# Designing a minibinder against the metallothiol transferase FosB

The target is the bacterial metallothiol transferase FosB.

Target sequence: MTIELDHTIVPSRSQVKSAKLLAELLGVSWAEKSVGPFSPVYINSGLTLDFQETDEEFPIYHVCFRVTEDEFDTILDRIKAAGIKYRSTLRGRMDMQINTAFGGRMIYWNEPDGHQWEMLTVSYARQES

Starting binder sequence: LSKEEVEELANQLLVLAENYASFSPNPGEVILEISRDFMKRKKLSIEEAREVLEEAVVQIKNHYEEDDEFAKLMIKQIKKGYEKYVKEVLNQ

Backbone model:
């Protein structure tokens, strides 16, 4: 298969602040502006998240990043160093715990506009019945 | 099932329910069907499914505030999924 998700828009109250924060946590490149009004975060060689500043209401997004075990360790360390609370459930208390239900590791956290970030090492979305 | 196995299965069910229902226009139906399907795919006996249900309720209460409406919905609909699963097993 050759179809790839090339980019998607993430609404924000402050696109530069939002893009910078995510990029620094993930350890990926970003820019304040590129072509057009957006602040891109370059997730990998094939996917860009374009943060777009708006004063309008927008829905809360949920995005899950699949990472290696080593990337998980590094990103979690950055989340802790930034004082960001995280949780083992999508909507529960900020318990500062890692979920291992599917054999890997996963956590959830929120960014300042309330979008729900997740990272995991073993996908539960690609389980075969 | 060992205690550890029940806890793991319940946690898997909780993760699936909250992730696939949270952005659905009909979250109660999604939770019910995920629960029923999970018990079927895991080939749980009626007693095993009851143990997983009871543990899932414990875990939801541990992770969510008592008055959380989504948590209440999950508990209610997982129970209904279990009831539907039992009915299907008894009709086999």
């Amino acid at each position: 298969m050759t179809i790839e998700l090339d980019h998607t828009i993430v609404p924000s109250r402050s696109q530069v602040k939002s893009a910078k924060l995510l990029a620094e946590l993930l350890g990926v490149s970003w820019a304040e502006k590129s072509v057009g009004p957006f602040s891109p975060v370059y997730i990998n060689s094939g996917l860009t998240l374009d943060f777009q500043e708006t004063d309008e209401e927008f829905p809360i997004y949920h995005v899950c990043f699949r990472v290696t075990e080593d990337e998980f360790d590094t990103i979690l360390d950055r989340i802790k160093a930034a004082g960001i609370k995280y949780r083992s459930t999508l909507r529960g208390r900020m318990d500062m715990q890692i979920n291992t239900a599917f054999g890997g590791r996963m956590i959830y956290w929120n960014e300042p506009d309330g979008h729900q970030w997740e990272m995991l090492t073993v996908s539960y979305a690609r389980q075969e019945s | 099932l060992s205690k550890e196995e029940v806890e793991e299965l319940a946690n898997q069910l909780l993760v699936l329910a909250e992730n696939y229902a949270s952005f659905s226009p009909n979250p109660g139906e999604v939770i019910l069907e995920i629960s029923r399907d999970f018990m079927k795919r895991k080939k749980l006996s009626i007693e095993e499914a009851r143990e997983v249900l009871e543990e899932a309720v414990v875990q939801i209460k541990n992770h969510y505030e008592e008055d959380d409406e989504f948590a209440k919905l999950m508990i209610k609909q997982i129970k209904k999924g279990y009831e539907k699963y039992v009915k299907e097993v008894l009709n086999q």

All structures and binding outcomes here are computed predictions, not measurements.

## 1. Phe70Lys

Phe70Lys, in the binder's fourth helix, is predicted to weaken binding relative to the starting design, which remains the template. Phe70 lies against target Arg91, whereas the lysine candidate cannot be placed reliably on the target. An aromatic ring is a good partner for arginine, so replacing it with another positive charge plausibly trades packing for repulsion.

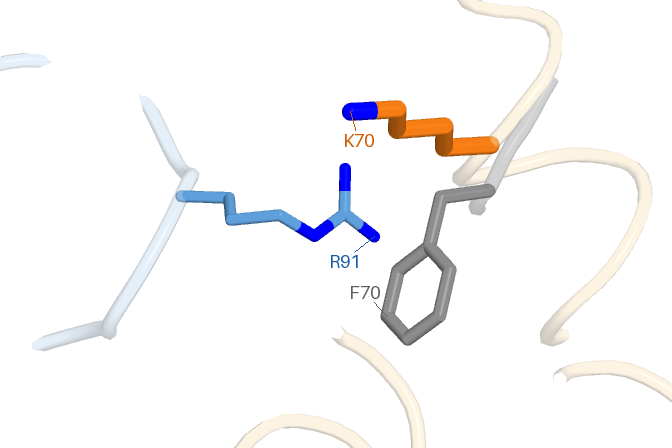
Phe70Lys beside target Arg91, with the old side chain in gray, the new one in orange and target residues in blue. The close-ups each come from a single predicted structure, whose polar contacts are dashed; the text goes by what most predictions agree on, which may be fewer bonds.

## 2. Val15Ile

Val15Ile, in the first helix, is computed to be favorable and becomes the template. Valine touches target Phe102, Met106 and Tyr124; isoleucine keeps these partners and also reaches Thr89. Its extra carbon probably fills this largely nonpolar patch more completely.

Nearby, binder Leu14 now meets target Thr89, Asn19 meets target Leu90, and Ser22 hydrogen-bonds to target Arg91, although binder Tyr20 leaves target Tyr124.

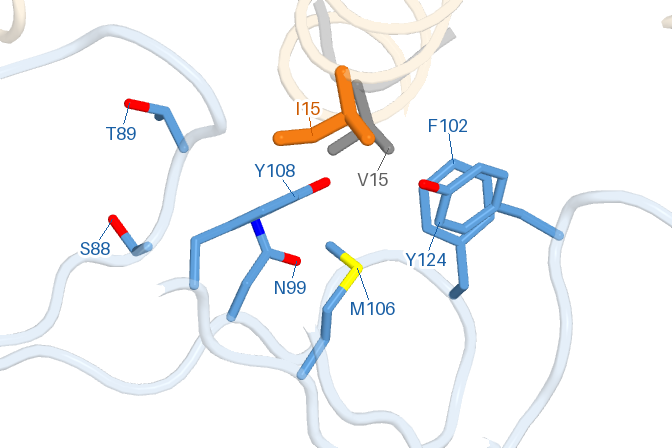
Val15Ile among target Thr89, Phe102, Met106 and Tyr124.

## 3. Gln12Trp/Leu16Met

Predicted affinity is much lower with Gln12Trp/Leu16Met, both in the first helix, so neither is kept. In the template, Gln12 hydrogen-bonds to the backbone of target Ala101 and rests against Ala101 and Phe102, while Leu16 contacts target Phe102 and Tyr124. The candidate has no dependable bound arrangement. Tryptophan may be too bulky here, or flexible methionine may fit less well than leucine; the pairing leaves the cause open.

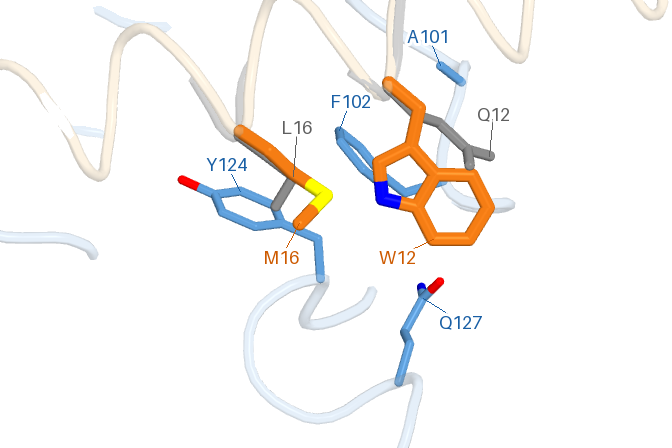
Gln12Trp/Leu16Met near target Ala101, Phe102 and Tyr124.

## 4. Gln12Glu/Ser22Gln

The first-helix pair Gln12Glu/Ser22Gln is predicted to be harmless but no real improvement, and the template stays. Glu12 still touches target Phe102 but, lacking the amide donor, loses the hydrogen bond to Ala101. Gln22 exchanges serine's bond to target Arg91 for one to Gln116 and adds packing against Leu90.

Smaller contacts shift too: binder Ile15 gains target Asn99, while it and Leu14 lose target Thr89. Gains and losses may cancel, or both substitutions may matter little.

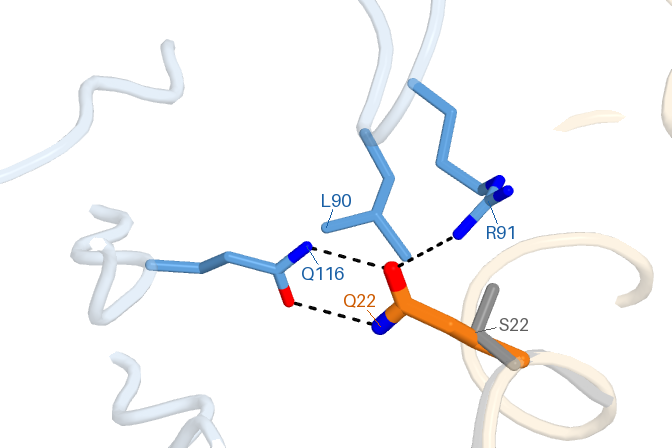
Ser22Gln with target Leu90, Arg91 and Gln116.

## 5. Glu18Asp

Glu18Asp, in the first helix, is predicted to diminish binding and is set aside. Glu18 lies along target Thr89 and Leu90 and hydrogen-bonds to the backbone of Leu90 and Arg91. Aspartate keeps those bonds, but its packing moves to Arg91. Binder Leu14 also loses target Thr89, and Asn19 loses a hydrogen bond to target His62.

Since the charge is unchanged, length is the likely issue. Glutamate seems able to reach the backbone while its extra methylene covers the loop.

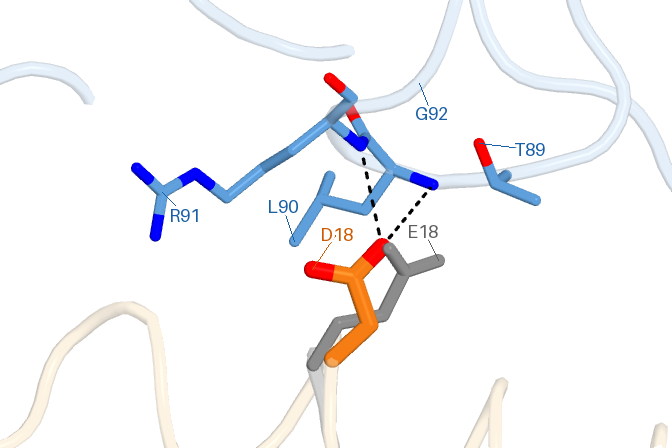
Glu18Asp beside target Thr89, Leu90, Arg91 and Gly92.

## 6. Phe23Ile/His63Asn

Phe23Ile/His63Asn is computed to be unfavorable, leaving the template unchanged. Phe23, in the loop after the first helix, sits against target His62, whereas isoleucine only grazes target Ile60. In the third helix, Asn63 preserves histidine's main-chain hydrogen bond with target Arg93 but loses its contact with Thr89.

Binder Leu14 and Asn19 also lose their packing against target Thr89 and Leu90, respectively. Both substitutions replace a ring with a smaller side chain, and either could account for the decline.

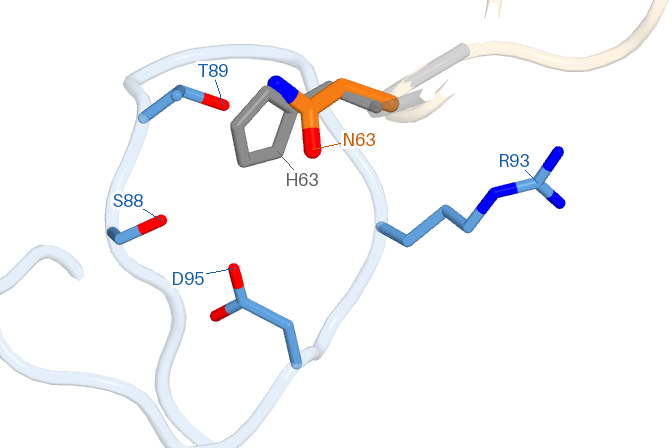
His63Asn near target Thr89, Arg93 and Asp95.

## 7. Glu18Arg

Glu18Arg is predicted to weaken binding sharply and is dropped. Glutamate's hydrogen bonds to the backbone of target Leu90 and Arg91 give way to a candidate with no reliable docking. Arginine cannot accept hydrogen bonds from backbone NH groups, and it brings bulk and positive charge toward target Arg91. That probably explains why it fares worse than aspartate, which preserves the acidic group.

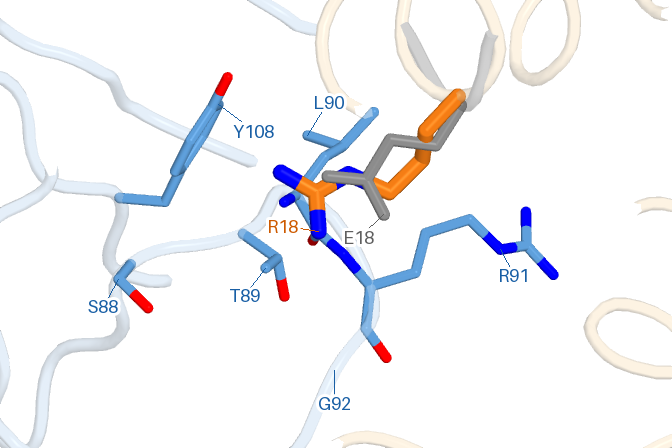
Glu18Arg, laid onto the earlier design's pose, near target Thr89, Leu90 and Arg91.

## 8. Glu18Gly/Tyr64Lys

Glu18Gly/Tyr64Lys is predicted to be very harmful, and the template stands. Tyr64, in the loop after the third helix, covers target Arg91 and Gly92 while its backbone hydrogen-bonds to Arg93. Lysine puts a positive charge near both arginines, and glycine removes the side chain that holds the same target loop from position 18. No credible complex emerges, so these explanations are inferences from the template and cannot be separated.

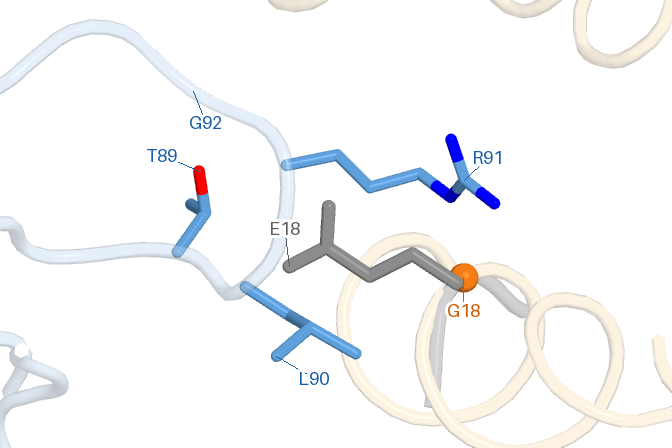
Glu18Gly next to target Thr89, Leu90, Arg91 and Gly92.

## 9. Leu16Ile/Tyr64Gln

With Leu16Ile/Tyr64Gln, predicted affinity is far lower, and neither substitution is retained. The candidate's position on the target is too uncertain to assign contacts. Isoleucine branches closer to the backbone than leucine and may fit poorly against target Phe102 and Tyr124. Glutamine lacks the flat ring that covers target Arg91 and Gly92. It is uncharged, so repulsion like that proposed for Lys64 cannot explain this result.

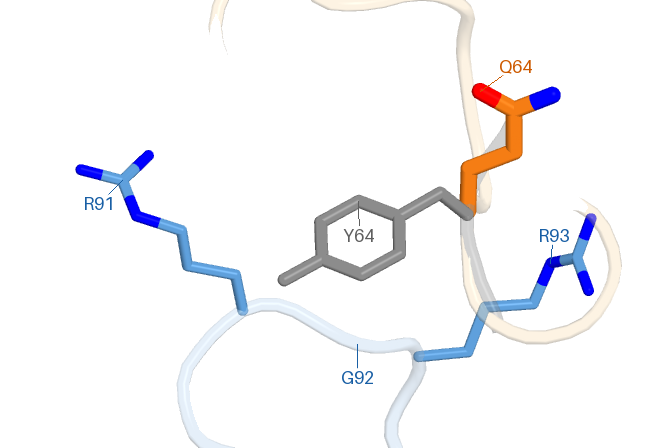
Tyr64Gln beside target Arg91, Gly92 and Arg93.

## 10. Ser22Asn/Asn62Trp

Ser22Asn/Asn62Trp is predicted to boost binding, and both substitutions join Ile15 in the template. Asn22 keeps serine's hydrogen bond to target Arg91, adds another to Gln116 and touches Leu90. Its short amide, both donor and acceptor, thus links partners that serine and glutamine reach only separately.

In the third helix, Trp62 retains the backbone bond to target Arg93 and adds contact with Asp95. Both positions gain contacts, so neither can take sole credit.

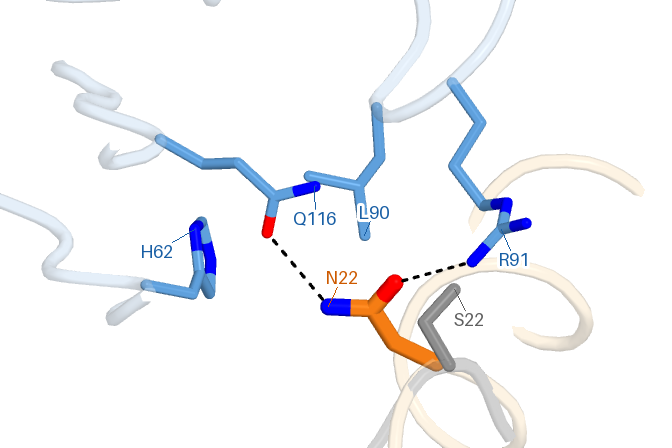
Ser22Asn among target His62, Leu90, Arg91 and Gln116.

## 11. His63Phe/Tyr64Phe

His63Phe/Tyr64Phe leaves predicted affinity about the same and is not adopted. Like histidine, Phe63 contacts target Thr89; like tyrosine, Phe64 covers target Arg91 and Gly92. Both keep their backbone bonds to target Arg93, although binder Trp62 loses target Asp95. The result suggests that these positions contribute through shape and main chain, with little need for the histidine nitrogens or the tyrosine hydroxyl.

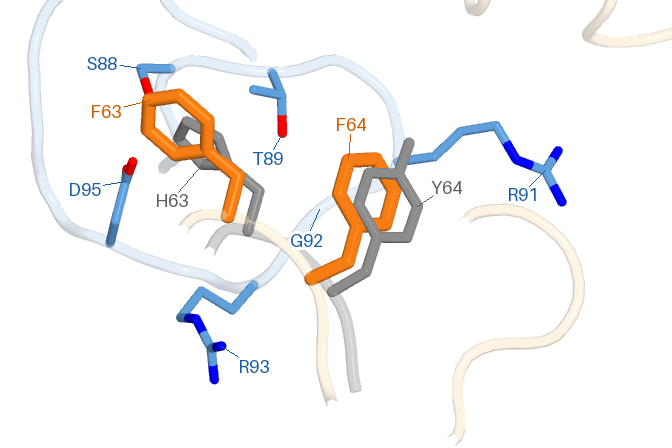
His63Phe/Tyr64Phe along target Thr89, Arg91, Gly92 and Arg93.

## 12. Ile15Val/Glu18Asp

Ile15Val/Glu18Asp is computed to be strongly unfavorable and is discarded. Both shortened side chains lose target Thr89, as does binder Leu14, and Trp62 loses target Asp95. Asp18 still hydrogen-bonds to the backbone of target Leu90 and even forms a salt bridge with Arg91, but this apparently cannot compensate. Valine and aspartate each fare worse than their longer counterparts in the earlier single substitutions, so both probably contribute.

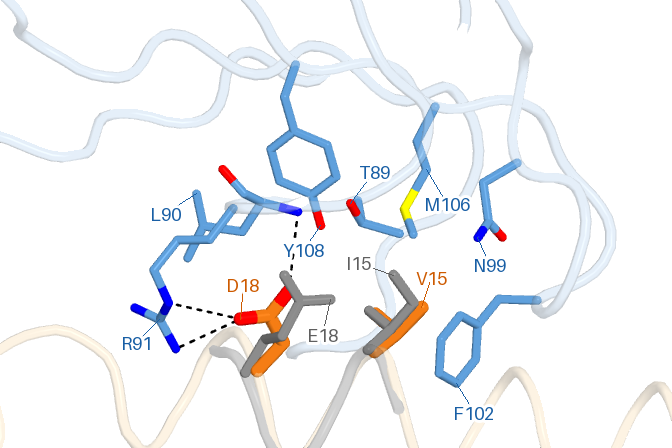
Ile15Val/Glu18Asp near target Thr89, Leu90, Arg91, Phe102 and Met106.

## 13. Asn11Tyr/Glu18Asp

The candidate Asn11Tyr/Glu18Asp is predicted to diminish binding greatly, so the template holds. In the first helix, Asn11 hydrogen-bonds to target Asn99 and touches Ala101; tyrosine lies against both but loses the bond. Asp18 keeps its bonds to the target backbone and again misses Thr89, while binder Asn22 loses its bond to target Arg91.

The drop exceeds that for Glu18Asp alone, which hints at a cost from tyrosine, though the two comparisons use different templates.

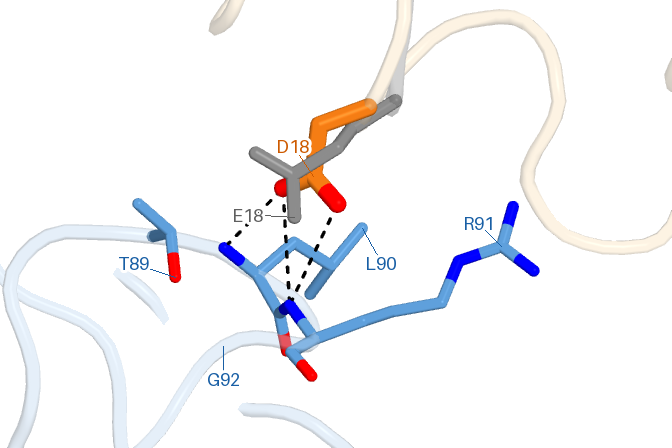
Glu18Asp with target Thr89, Leu90, Arg91 and Gly92.

## 14. Ile15Val/Glu65Val

Ile15Val/Glu65Val is predicted to be harmful and is not carried forward. Val15 again falls short of target Thr89. Glu65, in the loop after the third helix, forms a salt bridge with target Arg93, which valine merely brushes. Binder Glu18 also loses its bond to the backbone of target Arg91. Valine at position 15 could explain the decline by itself, so the salt bridge's value remains uncertain.

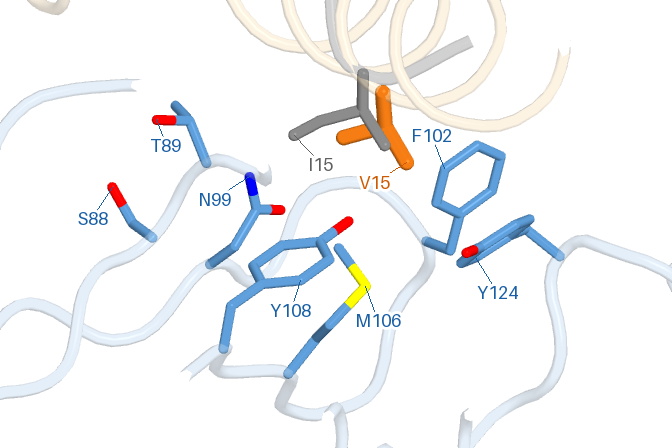
Ile15Val near target Thr89, Phe102, Met106 and Tyr124.

## 15. Asn22Asp/Phe70Gln

Predicted affinity is much lower for Asn22Asp/Phe70Gln, and the template is retained. Asp22 stays against target Leu90 and forms a salt bridge with Arg91, but loses the bond to Gln116. Gln70 still touches target Arg91, now without an aromatic face, and binder Glu18 loses target Thr89.

As with Asp18, a new salt bridge does not guarantee a gain. The result fits a preference for a ring at position 70, as Phe70Lys suggests, but aspartate may share the blame.

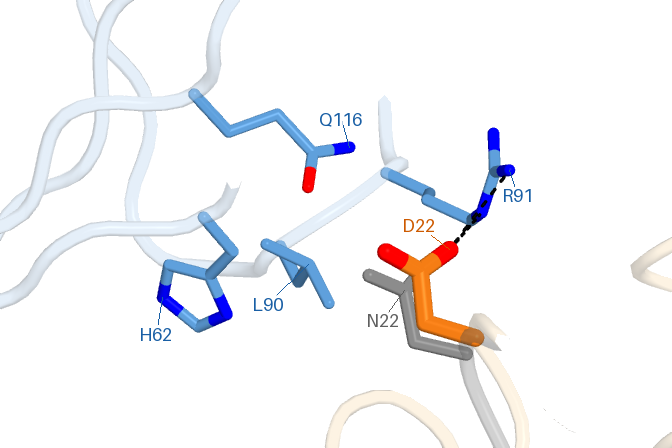
Asn22Asp among target His62, Leu90, Arg91 and Gln116.

## 16. Glu8Val/His63Leu

Glu8Val/His63Leu is predicted to strengthen binding and becomes the template. In the first helix, Glu8 rests against target Ala101, which valine scarcely reaches. Leu63 keeps histidine's contact with target Thr89 and its backbone bond to Arg93. Binder Glu65 gains packing against target Arg93, while Leu14 loses target Thr89 and Trp62 loses target Asp95.

These contacts do not clearly explain the gain. Leucine may suit the threonine methyl group, but its effect is not isolated from that of Val8.

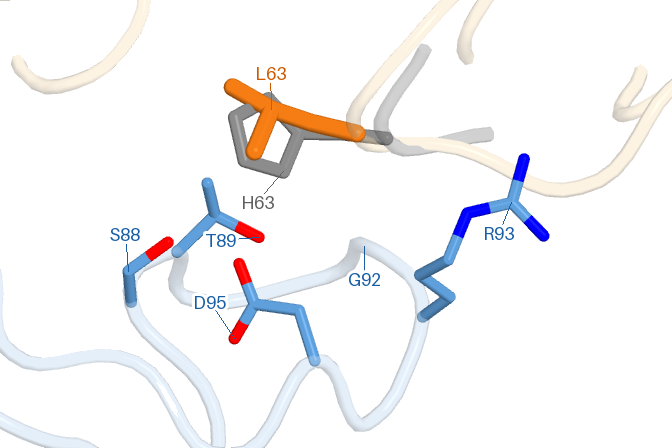
His63Leu near target Thr89, Gly92, Arg93 and Asp95.

## 17. Pro25Glu

Pro25Glu, in the loop after the first helix, is computed to be unfavorable and is left out. Neither residue makes a lasting contact with the target, yet binder Glu18 loses its bond to the backbone of target Arg91, and Glu65 loses its packing against target Arg93. The effect is presumably indirect: proline may stiffen the loop and help position the binding helices.

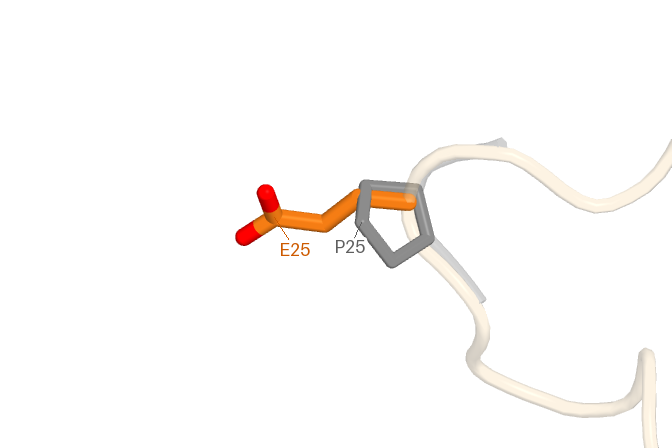
Pro25Glu, with no target residue close enough to be drawn.

## The resulting design

The best design is candidate 16, which carries Glu8Val/Val15Ile/Ser22Asn/Asn62Trp/His63Leu. Its interface is modelled with confidence, and its predicted affinity is much higher than that of the starting design.

Final binder sequence: LSKEEVEVLANQLLILAENYANFSPNPGEVILEISRDFMKRKKLSIEEAREVLEEAVVQIKWLYEEDDEFAKLMIKQIKKGYEKYVKEVLNQ

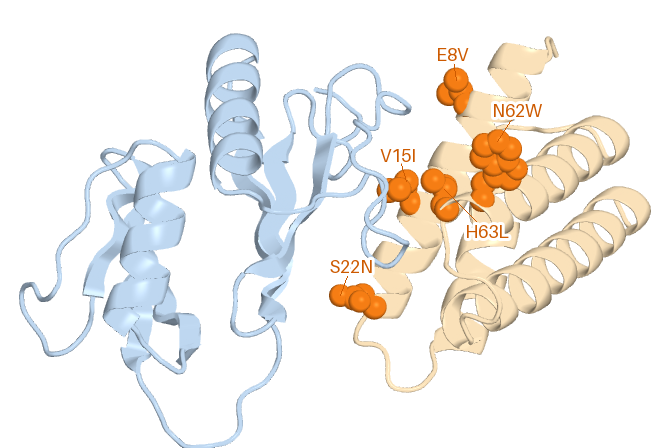
The whole final complex, with the target in pale blue, the binder in pale orange and side chains that differ from the start as orange spheres.

## What the predictions favor

The predictions favor a binder that holds the target loop from Thr89 to Arg93 while its first helix covers the patch around target Phe102. The clearest preferences come from single substitutions: isoleucine over valine at binder position 15, glutamate over aspartate or arginine at 18, phenylalanine over lysine at 70, and proline over glutamate at 25.

Paired substitutions give softer guidance. They favor a neutral amide at binder position 22 to link target Arg91 and Gln116, leucine or a ring at 63 against target Thr89, and aromatic residues at 23 and 64. Binder positions 62 to 64 bond to target Arg93 through their backbone, with Glu65 adding a salt bridge. Binder Asn11, Gln12 and Leu16 are reasonable to retain around target Asn99, Ala101 and Phe102. Binder Asn19 hydrogen-bonds to target Tyr108 and Tyr124, though no substitution tests it.

The changes to avoid are positive charge facing target Arg91, shorter side chains that lose target Thr89, and salt bridges gained at the expense of existing packing or hydrogen bonds.